Designing a nanobody against a Flavobacterium STAS domain-containing protein

Target, a STAS domain-containing protein from Flavobacterium (possibly one domain of it): MRTRVLTLKPLVMSLKITCNSEIYEINGNMGAQNINSVVNYFHSLINTHPKRIQILFEKDQEIDRICVRALYLLYKKAVSEHVVFQIFSKSKKIEKMFKDEKINHILRKVNL

Starting nanobody (numbered sequentially, not by an antibody scheme): EVQLVESGGGLVQAGGSLRLSCVASGITLRDSINAWYRQPPGNERDWVATIDDDGLYYADSVKGRFTVSRDNAKNTLYLQMNSLEPEDTATYYCWDLSSVIWGQGTLVTVSS

Folding the sequences together gives this model.
């Protein structure tokens, strides 16, 4: 098992990106104030042309609507670069937000 | 070539107003997420405002005084700044999420 811990400390406290077994987790309050840091991280990662990127949202996690749209734009960038970009959510709130934005088709089912 | 070019900065007295523009070329702002950031002298860049197709988002420090808007026909992002305070003194940058591109910045100086 290979575990990587990648931490982003944007201008406001406590947003961290960690990677465990090829699954990325975005921990902390994700909103308009720190979306640039998240986007910069994954946009750079996509440009390295990995086979795939997997992002998991935990059960109690919340994000702003703008962040759902940002993830969709990253997904489209990944598709254009032939990178598989998969988003999983244990959070029903986040699942509902994707449905409300009519982009829930990019969510994958959690098989844990 | 992809560029974002800010303009409209300058020297203004406290209580005054300025309108900043950011003209995009080589990319389309429509369907993207665009933002204004500012960097006060000697400090980090701070988030100011964000716009997408359906929403406007503001930092608490500028809410009610600043208005972000976008003219998709002119491919231009705007920031209307009213009731300016000395604390608003900074270089203002526009940002595009889809391309992850910054403008060069425009300086706003608010004197007492």
């Amino acid at each position: 098992m290979r575990t990587r811990v990648l931490t982003l400390k944007p201008l406001v406290m406590s947003l961290k990106i960690t990677c465990n077994s090829e699954i990325y987790e975005i921990n902390g309050n994700m909103g308009a104030q720190n979306i640039n840091s998240v986007v910069n991280y994954f946009h750079s990662l996509i440009n390295t042309h990995p086979k795939r990127i997997q992002i998991l949202f935990e059960k109690d996690q919340e994000i702003d609507r703008i962040c759902v749209r940002a993830l969709y734009l990253l997904y489209k960038k990944a598709v254009s670069e032939h990178v598989v970009f998969q988003i999983f959510s244990k959070s029903k709130k986040i699942e509902k937000m994707f449905k409300d934005e009519k982009i829930n088709h990019i969510l994958r089912k959690v098989n844990l | 070539e992809v560029q974002l070019v800010e303009s409209g900065g300058g020297l203004v007295q406290a209580g005054g107003s300025l309108r900043l523009s950011c003209v995009a070329s080589g990319i389309t702002l429509r369907d993207s997420i665009n933002a204004w950031y500012r960097q006060p002298p000697g400090n980090e860049r701070d988030w100011v405002a964000t716009i997408d197709d359906d929403g406007l988002y503001y930092a608490d420090s500028v809410k009610g005084r600043f208005t972000v808007s976008r003219d998709n026909a002119k491919n231009t992002l705007y920031l209307q700044m009213n009731s300016l305070e000395p604390e608003d003194t900074a270089t203002y940058y526009c940002w595009d999420l889809s391309s992850v591109i910054w403008g060069q910045g425009t300086l706003v100086t608010v004197s007492s």

All structures and binding effects here are computed; none is measured.

1. Predicted binding strength for the D52P/S99I variant is far lower than for the starting design, which remains the current lead. The binder's Asp52, in CDR2, packs against target Ile66 and Arg69 and forms a salt bridge with that arginine, while Ser99, in CDR3, only grazes target His43. Proline removes the charge and constrains the backbone, a plausible cost. However, the variant has no reliable modelled pose, and the two replacements cannot be judged separately.

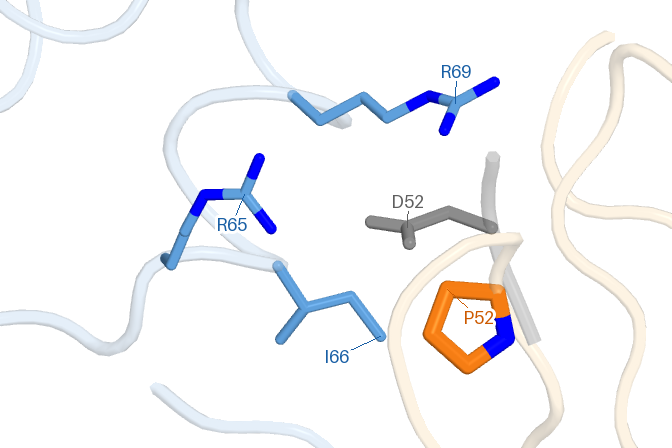
D52P near target Arg65, Ile66 and Arg69, with the old side chain gray, the new one orange and target residues blue. In every panel, a dashed line is a polar contact in that particular model; the text follows the consensus of the predictions, so the two can differ.

2. By the model's reckoning, the V100Q variant is a weaker binder than the current lead, and it is dropped. In CDR3, glutamine rests against target His43 as valine does, but its amide finds no hydrogen bond, and the binder's Trp95 loses contact with target Val39. The longer side chain seems to disturb nearby packing without adding anything.

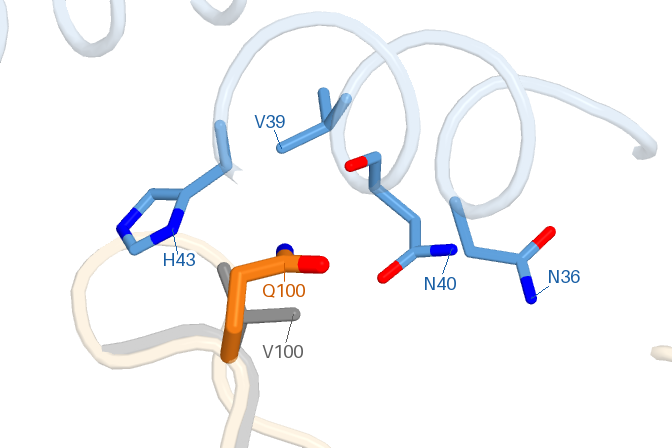
V100Q with target Asn36, Val39, Asn40 and His43.

3. If R30S/V100N is introduced, binding is predicted to improve greatly, and this variant becomes the current lead. Position 30, in CDR1, makes no lasting target contact as either arginine or serine. Asn100 keeps the contact with target His43, adds packing against Val39 and hydrogen-bonds to Asn40. The binder's Trp95 also reaches target Ile35, and the Ser98 backbone hydrogen-bonds to His43. A short amide appears well matched to this partly polar helix face, though this variant alone cannot divide the credit.

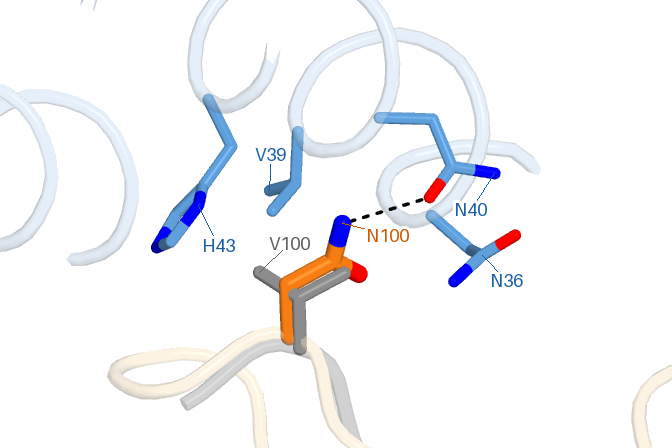
V100N with target Asn36, Val39, Asn40 and His43.

4. Computed binding after N100Q is much weaker, so the lead keeps Asn100. Glutamine offers the same amide on a side chain one methylene longer, which may overshoot the position where asparagine meets target Val39, Asn40 and His43. That remains an inference, because the model cannot place this variant on the target with confidence.

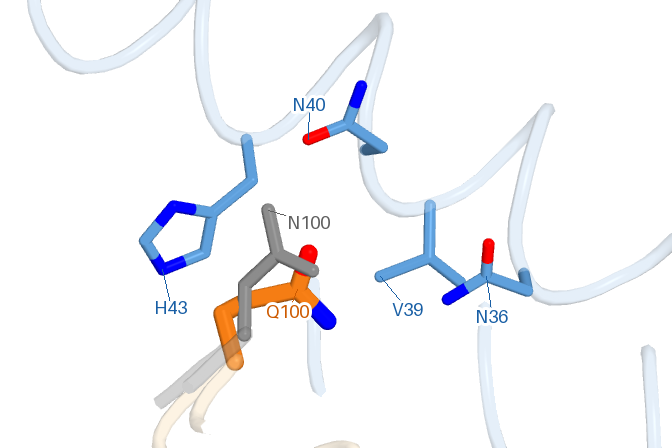
N100Q with target Asn36, Val39, Asn40 and His43.

5. After G55W/N100V, the binder is expected to hold the target about as tightly as the current lead does, and neither replacement is kept. Val100 touches target His43 but gives up the Val39 contact and the Asn40 hydrogen bond. In CDR2, where Gly55 has no steady contact, tryptophan lies against target Arg65. The binder's Asp52 gains a salt bridge to that arginine, and its Asp54 is no longer close to the like-charged target Glu101. A gain in CDR2 may be offsetting a loss in CDR3.

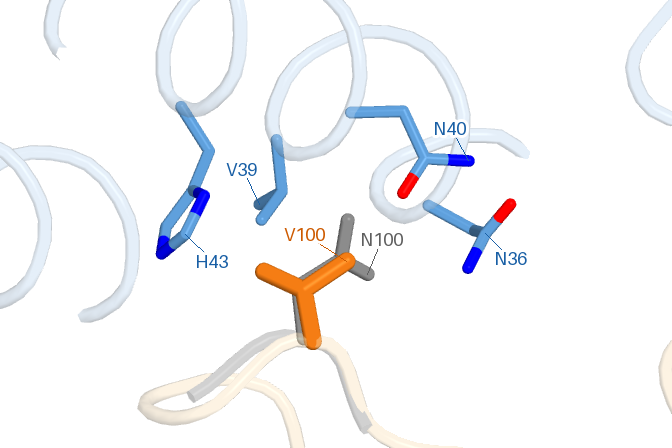
N100V with target Asn36, Val39, Asn40 and His43.

6. Think of G55I as a predicted upgrade to binding; it is carried into the new lead. Ile55 only brushes target Arg65, so the benefit is probably indirect. As in the tryptophan variant, the binder's Asp52 gains a salt bridge with Arg65 and its Asp54 no longer sits near target Glu101, although binder Ile33 loses contact with target Ala70. Replacing a flexible glycine may settle CDR2 where its charges pair more favorably.

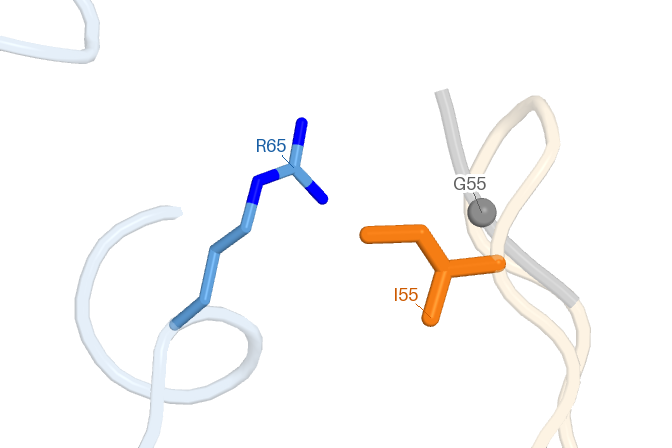
G55I with target Arg65.

7. Predicted binding strength for the Y57F/S99T variant is lower than for the current lead, which stands. Phe57, in CDR2, lies against target Ala32 and Ile66 just as tyrosine does, and Thr99 skims target His43 just as serine does. The variant loses a hydroxyl at one position and gains a methyl group at the other, but the contacts do not explain the decline.

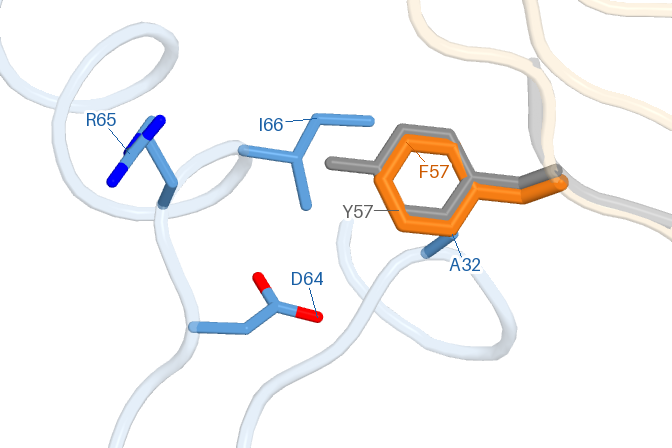
Y57F with target Ala32, Asp64, Arg65 and Ile66.

8. By the model's reckoning, the N100V variant is a far weaker binder than the current lead, and it is set aside. Valine retains only the contact with target His43, losing the packing on Val39 and the hydrogen bond to Asn40, which its hydrocarbon side chain cannot make. This reversal isolates position 100 and suggests that asparagine supplies much of the gain in variant 3. It also supports the idea that Trp55 masks a loss in variant 5.

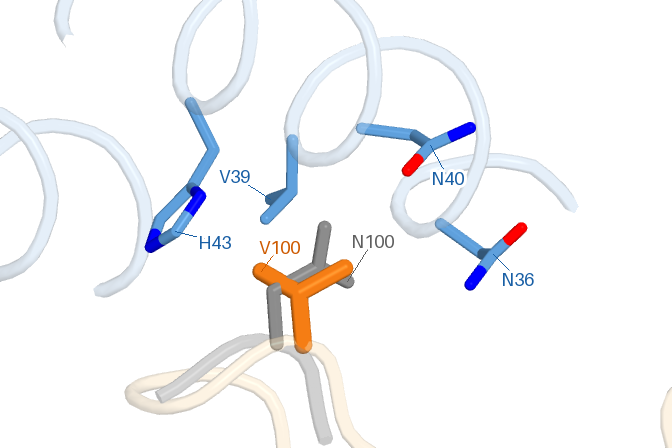
N100V with target Asn36, Val39, Asn40 and His43.

9. If W95Y is introduced, binding is expected to weaken, so Trp95 stays. This CDR3 tryptophan spans target Asn36 and Val39, whereas the smaller tyrosine reaches only Asn36. The binder's framework Trp102 also loses contact with Asn36. New contacts, including a hydrogen bond from binder Tyr37 to that asparagine, do not make up the difference. The broad indole ring probably covers this stretch of helix better.

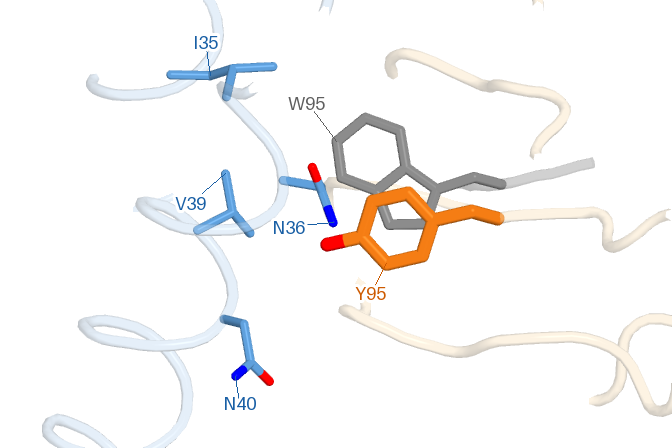
W95Y with target Ile35, Asn36, Val39 and Asn40.

10. Computed binding after S98L is about the same, and the lead is unchanged. This CDR3 position hydrogen-bonds to target His43 through its backbone, so the bond survives the replacement. Leucine adds hydrophobic contact with target Leu73, but with no clear return: an extra contact need not mean a better design.

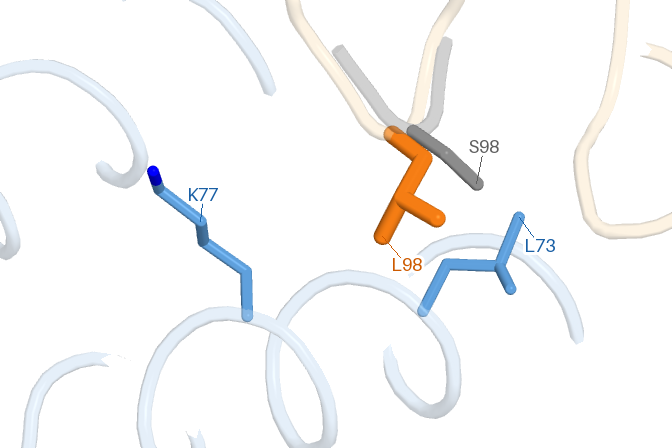
S98L with target Leu73 and Lys77.

11. After I55P/N100H, the binder is predicted to hold the target more loosely than the current lead does, and both replacements are discarded. Pro55 sits more fully against target Arg65 than isoleucine does. His100 keeps the contacts with target Val39 and His43 and the hydrogen bond to Asn40, and also packs against Asn40. These contacts do not account for the loss. Proline could strain CDR2, or the histidine ring could fit less well, but the pair leaves this unresolved.

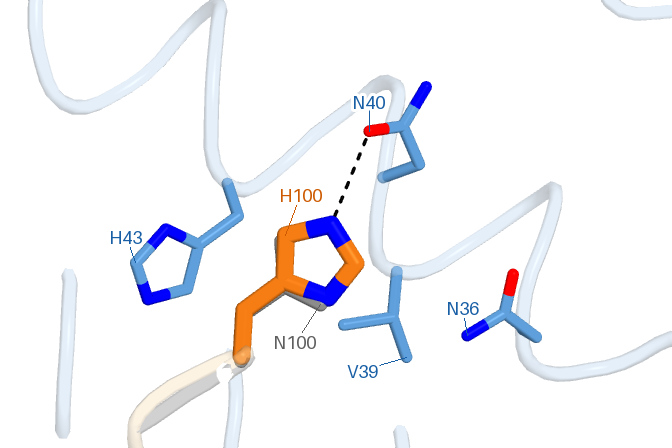
N100H with target Asn36, Val39, Asn40 and His43.

12. Think of D52R as a predicted downgrade to binding; the lead keeps Asp52. Aspartate pairs with target Arg65 and Arg69, whereas arginine puts a positive charge beside Arg69, and the binder's Asp53 also loses its salt bridge to that residue. Arg52 does pack against target Ile66 and pair with Glu101, and binder Tyr57 gains a hydrogen bond to target Asp64. Apparently these do not repay the lost charge pairing with the target's arginines.

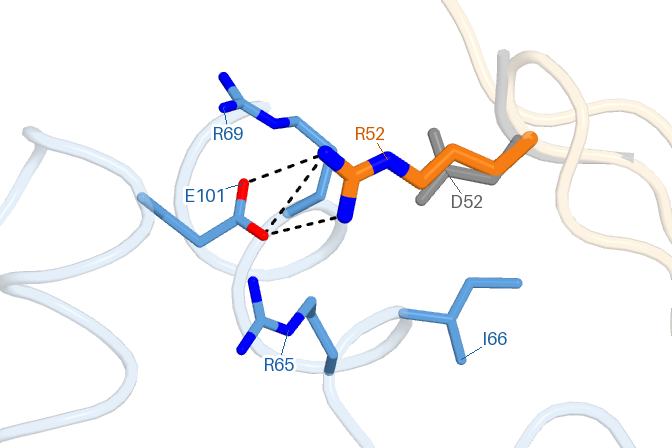
D52R with target Arg65, Ile66, Arg69 and Glu101.

13. Predicted binding strength for the T50S variant is roughly level with the current lead, which retains threonine. Thr50, in CDR2, packs against target Ile66, and serine, lacking the methyl group, hardly reaches it. This small contact seems to contribute little, perhaps because the binder's Ile33 and Tyr57 also cover Ile66.

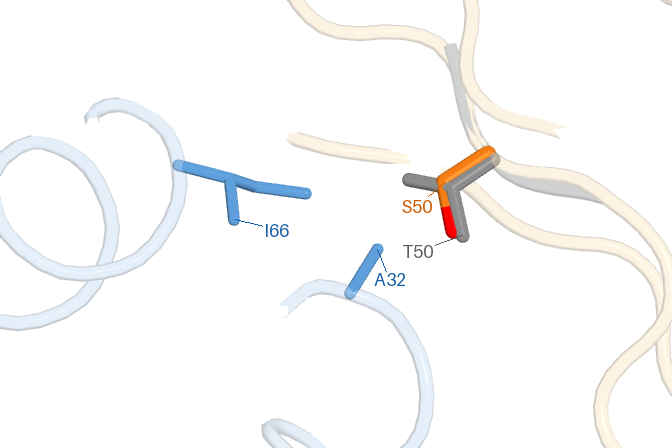
T50S with target Ala32 and Ile66.

14. By the model's reckoning, the Y57F/S98A variant is a weaker binder than the current lead, and it is not kept. Phe57 again contacts target Ala32 and Ile66, and Ala98 preserves the backbone hydrogen bond to target His43. The binder's Leu97 gains contact with target Ile35, but its Asp52 loses the salt bridge to Arg65. Both variants containing Phe57 fall behind, which hints that the tyrosine hydroxyl matters, though neither tests it alone.

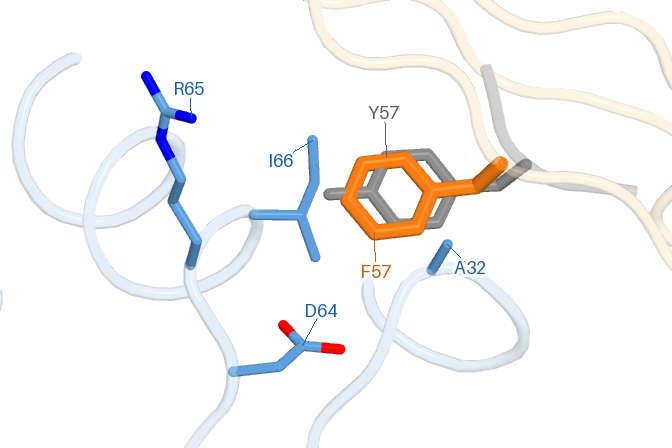
Y57F with target Ala32, Asp64, Arg65 and Ile66.

15. If L97F is introduced, binding is predicted to weaken, so Leu97 stays. This CDR3 leucine sits in a hydrophobic patch formed by target Val39, Ala70 and Leu73. Phenylalanine touches the same residues and reaches Leu74 too, but in CDR2, Thr50 loses target Ile66 and Asp53 loses its salt bridge with target Arg69. The larger ring may shift the binder enough to loosen contacts elsewhere.

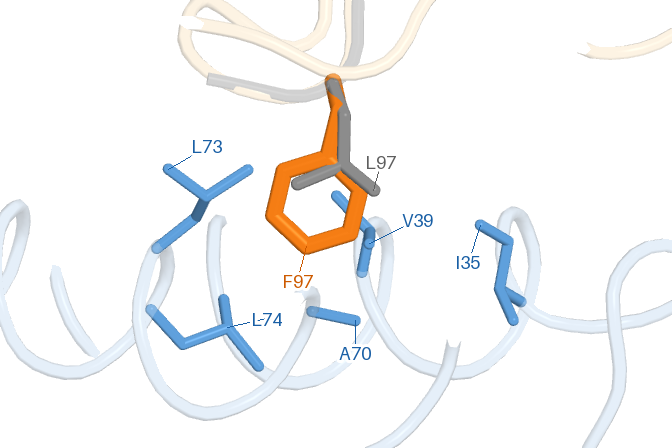
L97F with target Ile35, Val39, Ala70, Leu73 and Leu74.

16. Computed binding after N100A is weaker, and the lead keeps asparagine. Alanine still touches target His43 but neither packs against Val39 nor hydrogen-bonds to Asn40. Valine loses the same contacts at greater predicted cost, so side-chain shape probably matters here along with the hydrogen bond.

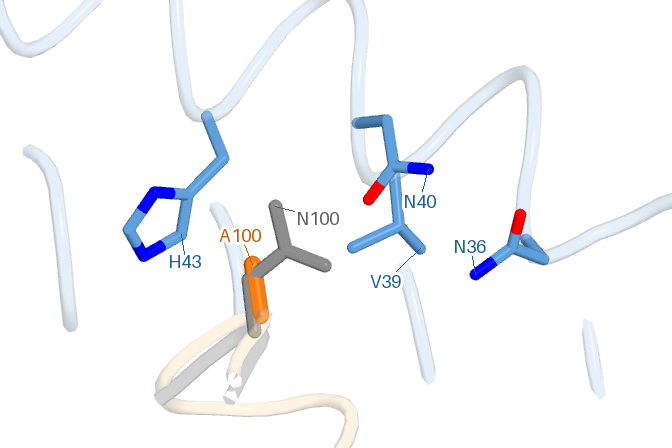
N100A with target Asn36, Val39, Asn40 and His43.

17. After D52W, the binder is expected to hold the target more loosely than the current lead does, and Asp52 stays. Tryptophan lies across target Arg65, Ile66 and Arg69 but cannot form salt bridges. The binder's Asp53 also loses its pairing with Arg69, and its Thr50 loses contact with Ile66. As with Arg52, broader packing seems a poor substitute for a compact negative charge.

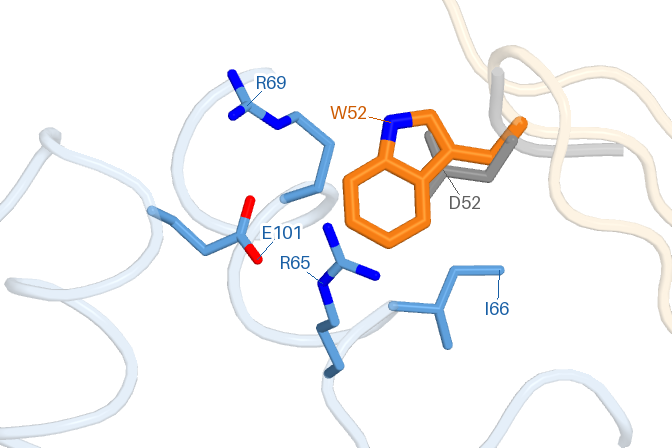
D52W with target Arg65, Ile66, Arg69 and Glu101.

The best design overall is variant 6, which carries R30S/G55I/V100N. It is predicted to bind far better than the starting nanobody, and its interface is modelled with confidence.

Final sequence: EVQLVESGGGLVQAGGSLRLSCVASGITLSDSINAWYRQPPGNERDWVATIDDDILYYADSVKGRFTVSRDNAKNTLYLQMNSLEPEDTATYYCWDLSSNIWGQGTLVTVSS

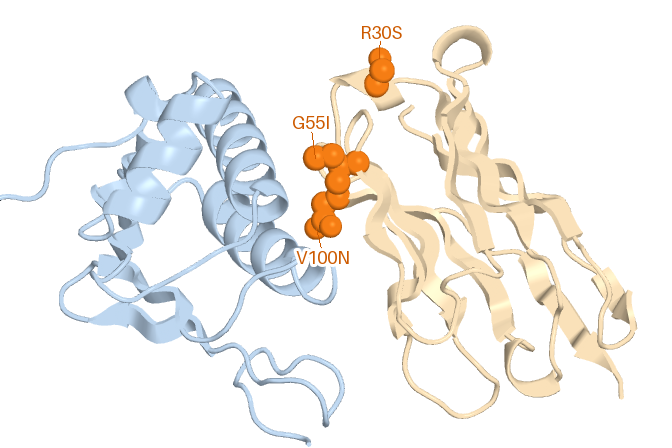
The final complex, with the target pale blue, the binder pale orange and the side chains that differ from the start as orange spheres.

What does this target want from a binder? Along the target helix bearing Asn36, Val39, Asn40 and His43, the predictions favor a short amide at binder position 100, where asparagine both packs and hydrogen-bonds, and a broad tryptophan at 95. They favor leucine at 97 for the hydrophobic patch of target Val39, Ala70 and Leu73. Facing target Arg65 and Arg69, they favor aspartate at 52, supported by Asp53, and isoleucine over glycine at 55. Tyrosine is the safer choice at 57, though the evidence comes only from paired replacements.

The binder's Ile33 and its framework Tyr37, Trp47 and Trp102 also pack against the target, but their preferences are untested, as is the separate effect of Ser30. Serine at 50 and leucine at 98 appear tolerated. The predictions argue against glutamine, valine or alanine at 100, a positive or bulky residue at 52, tyrosine at 95 and phenylalanine at 97. Overall, they favor matched charge and well-fitted side chains over added bulk.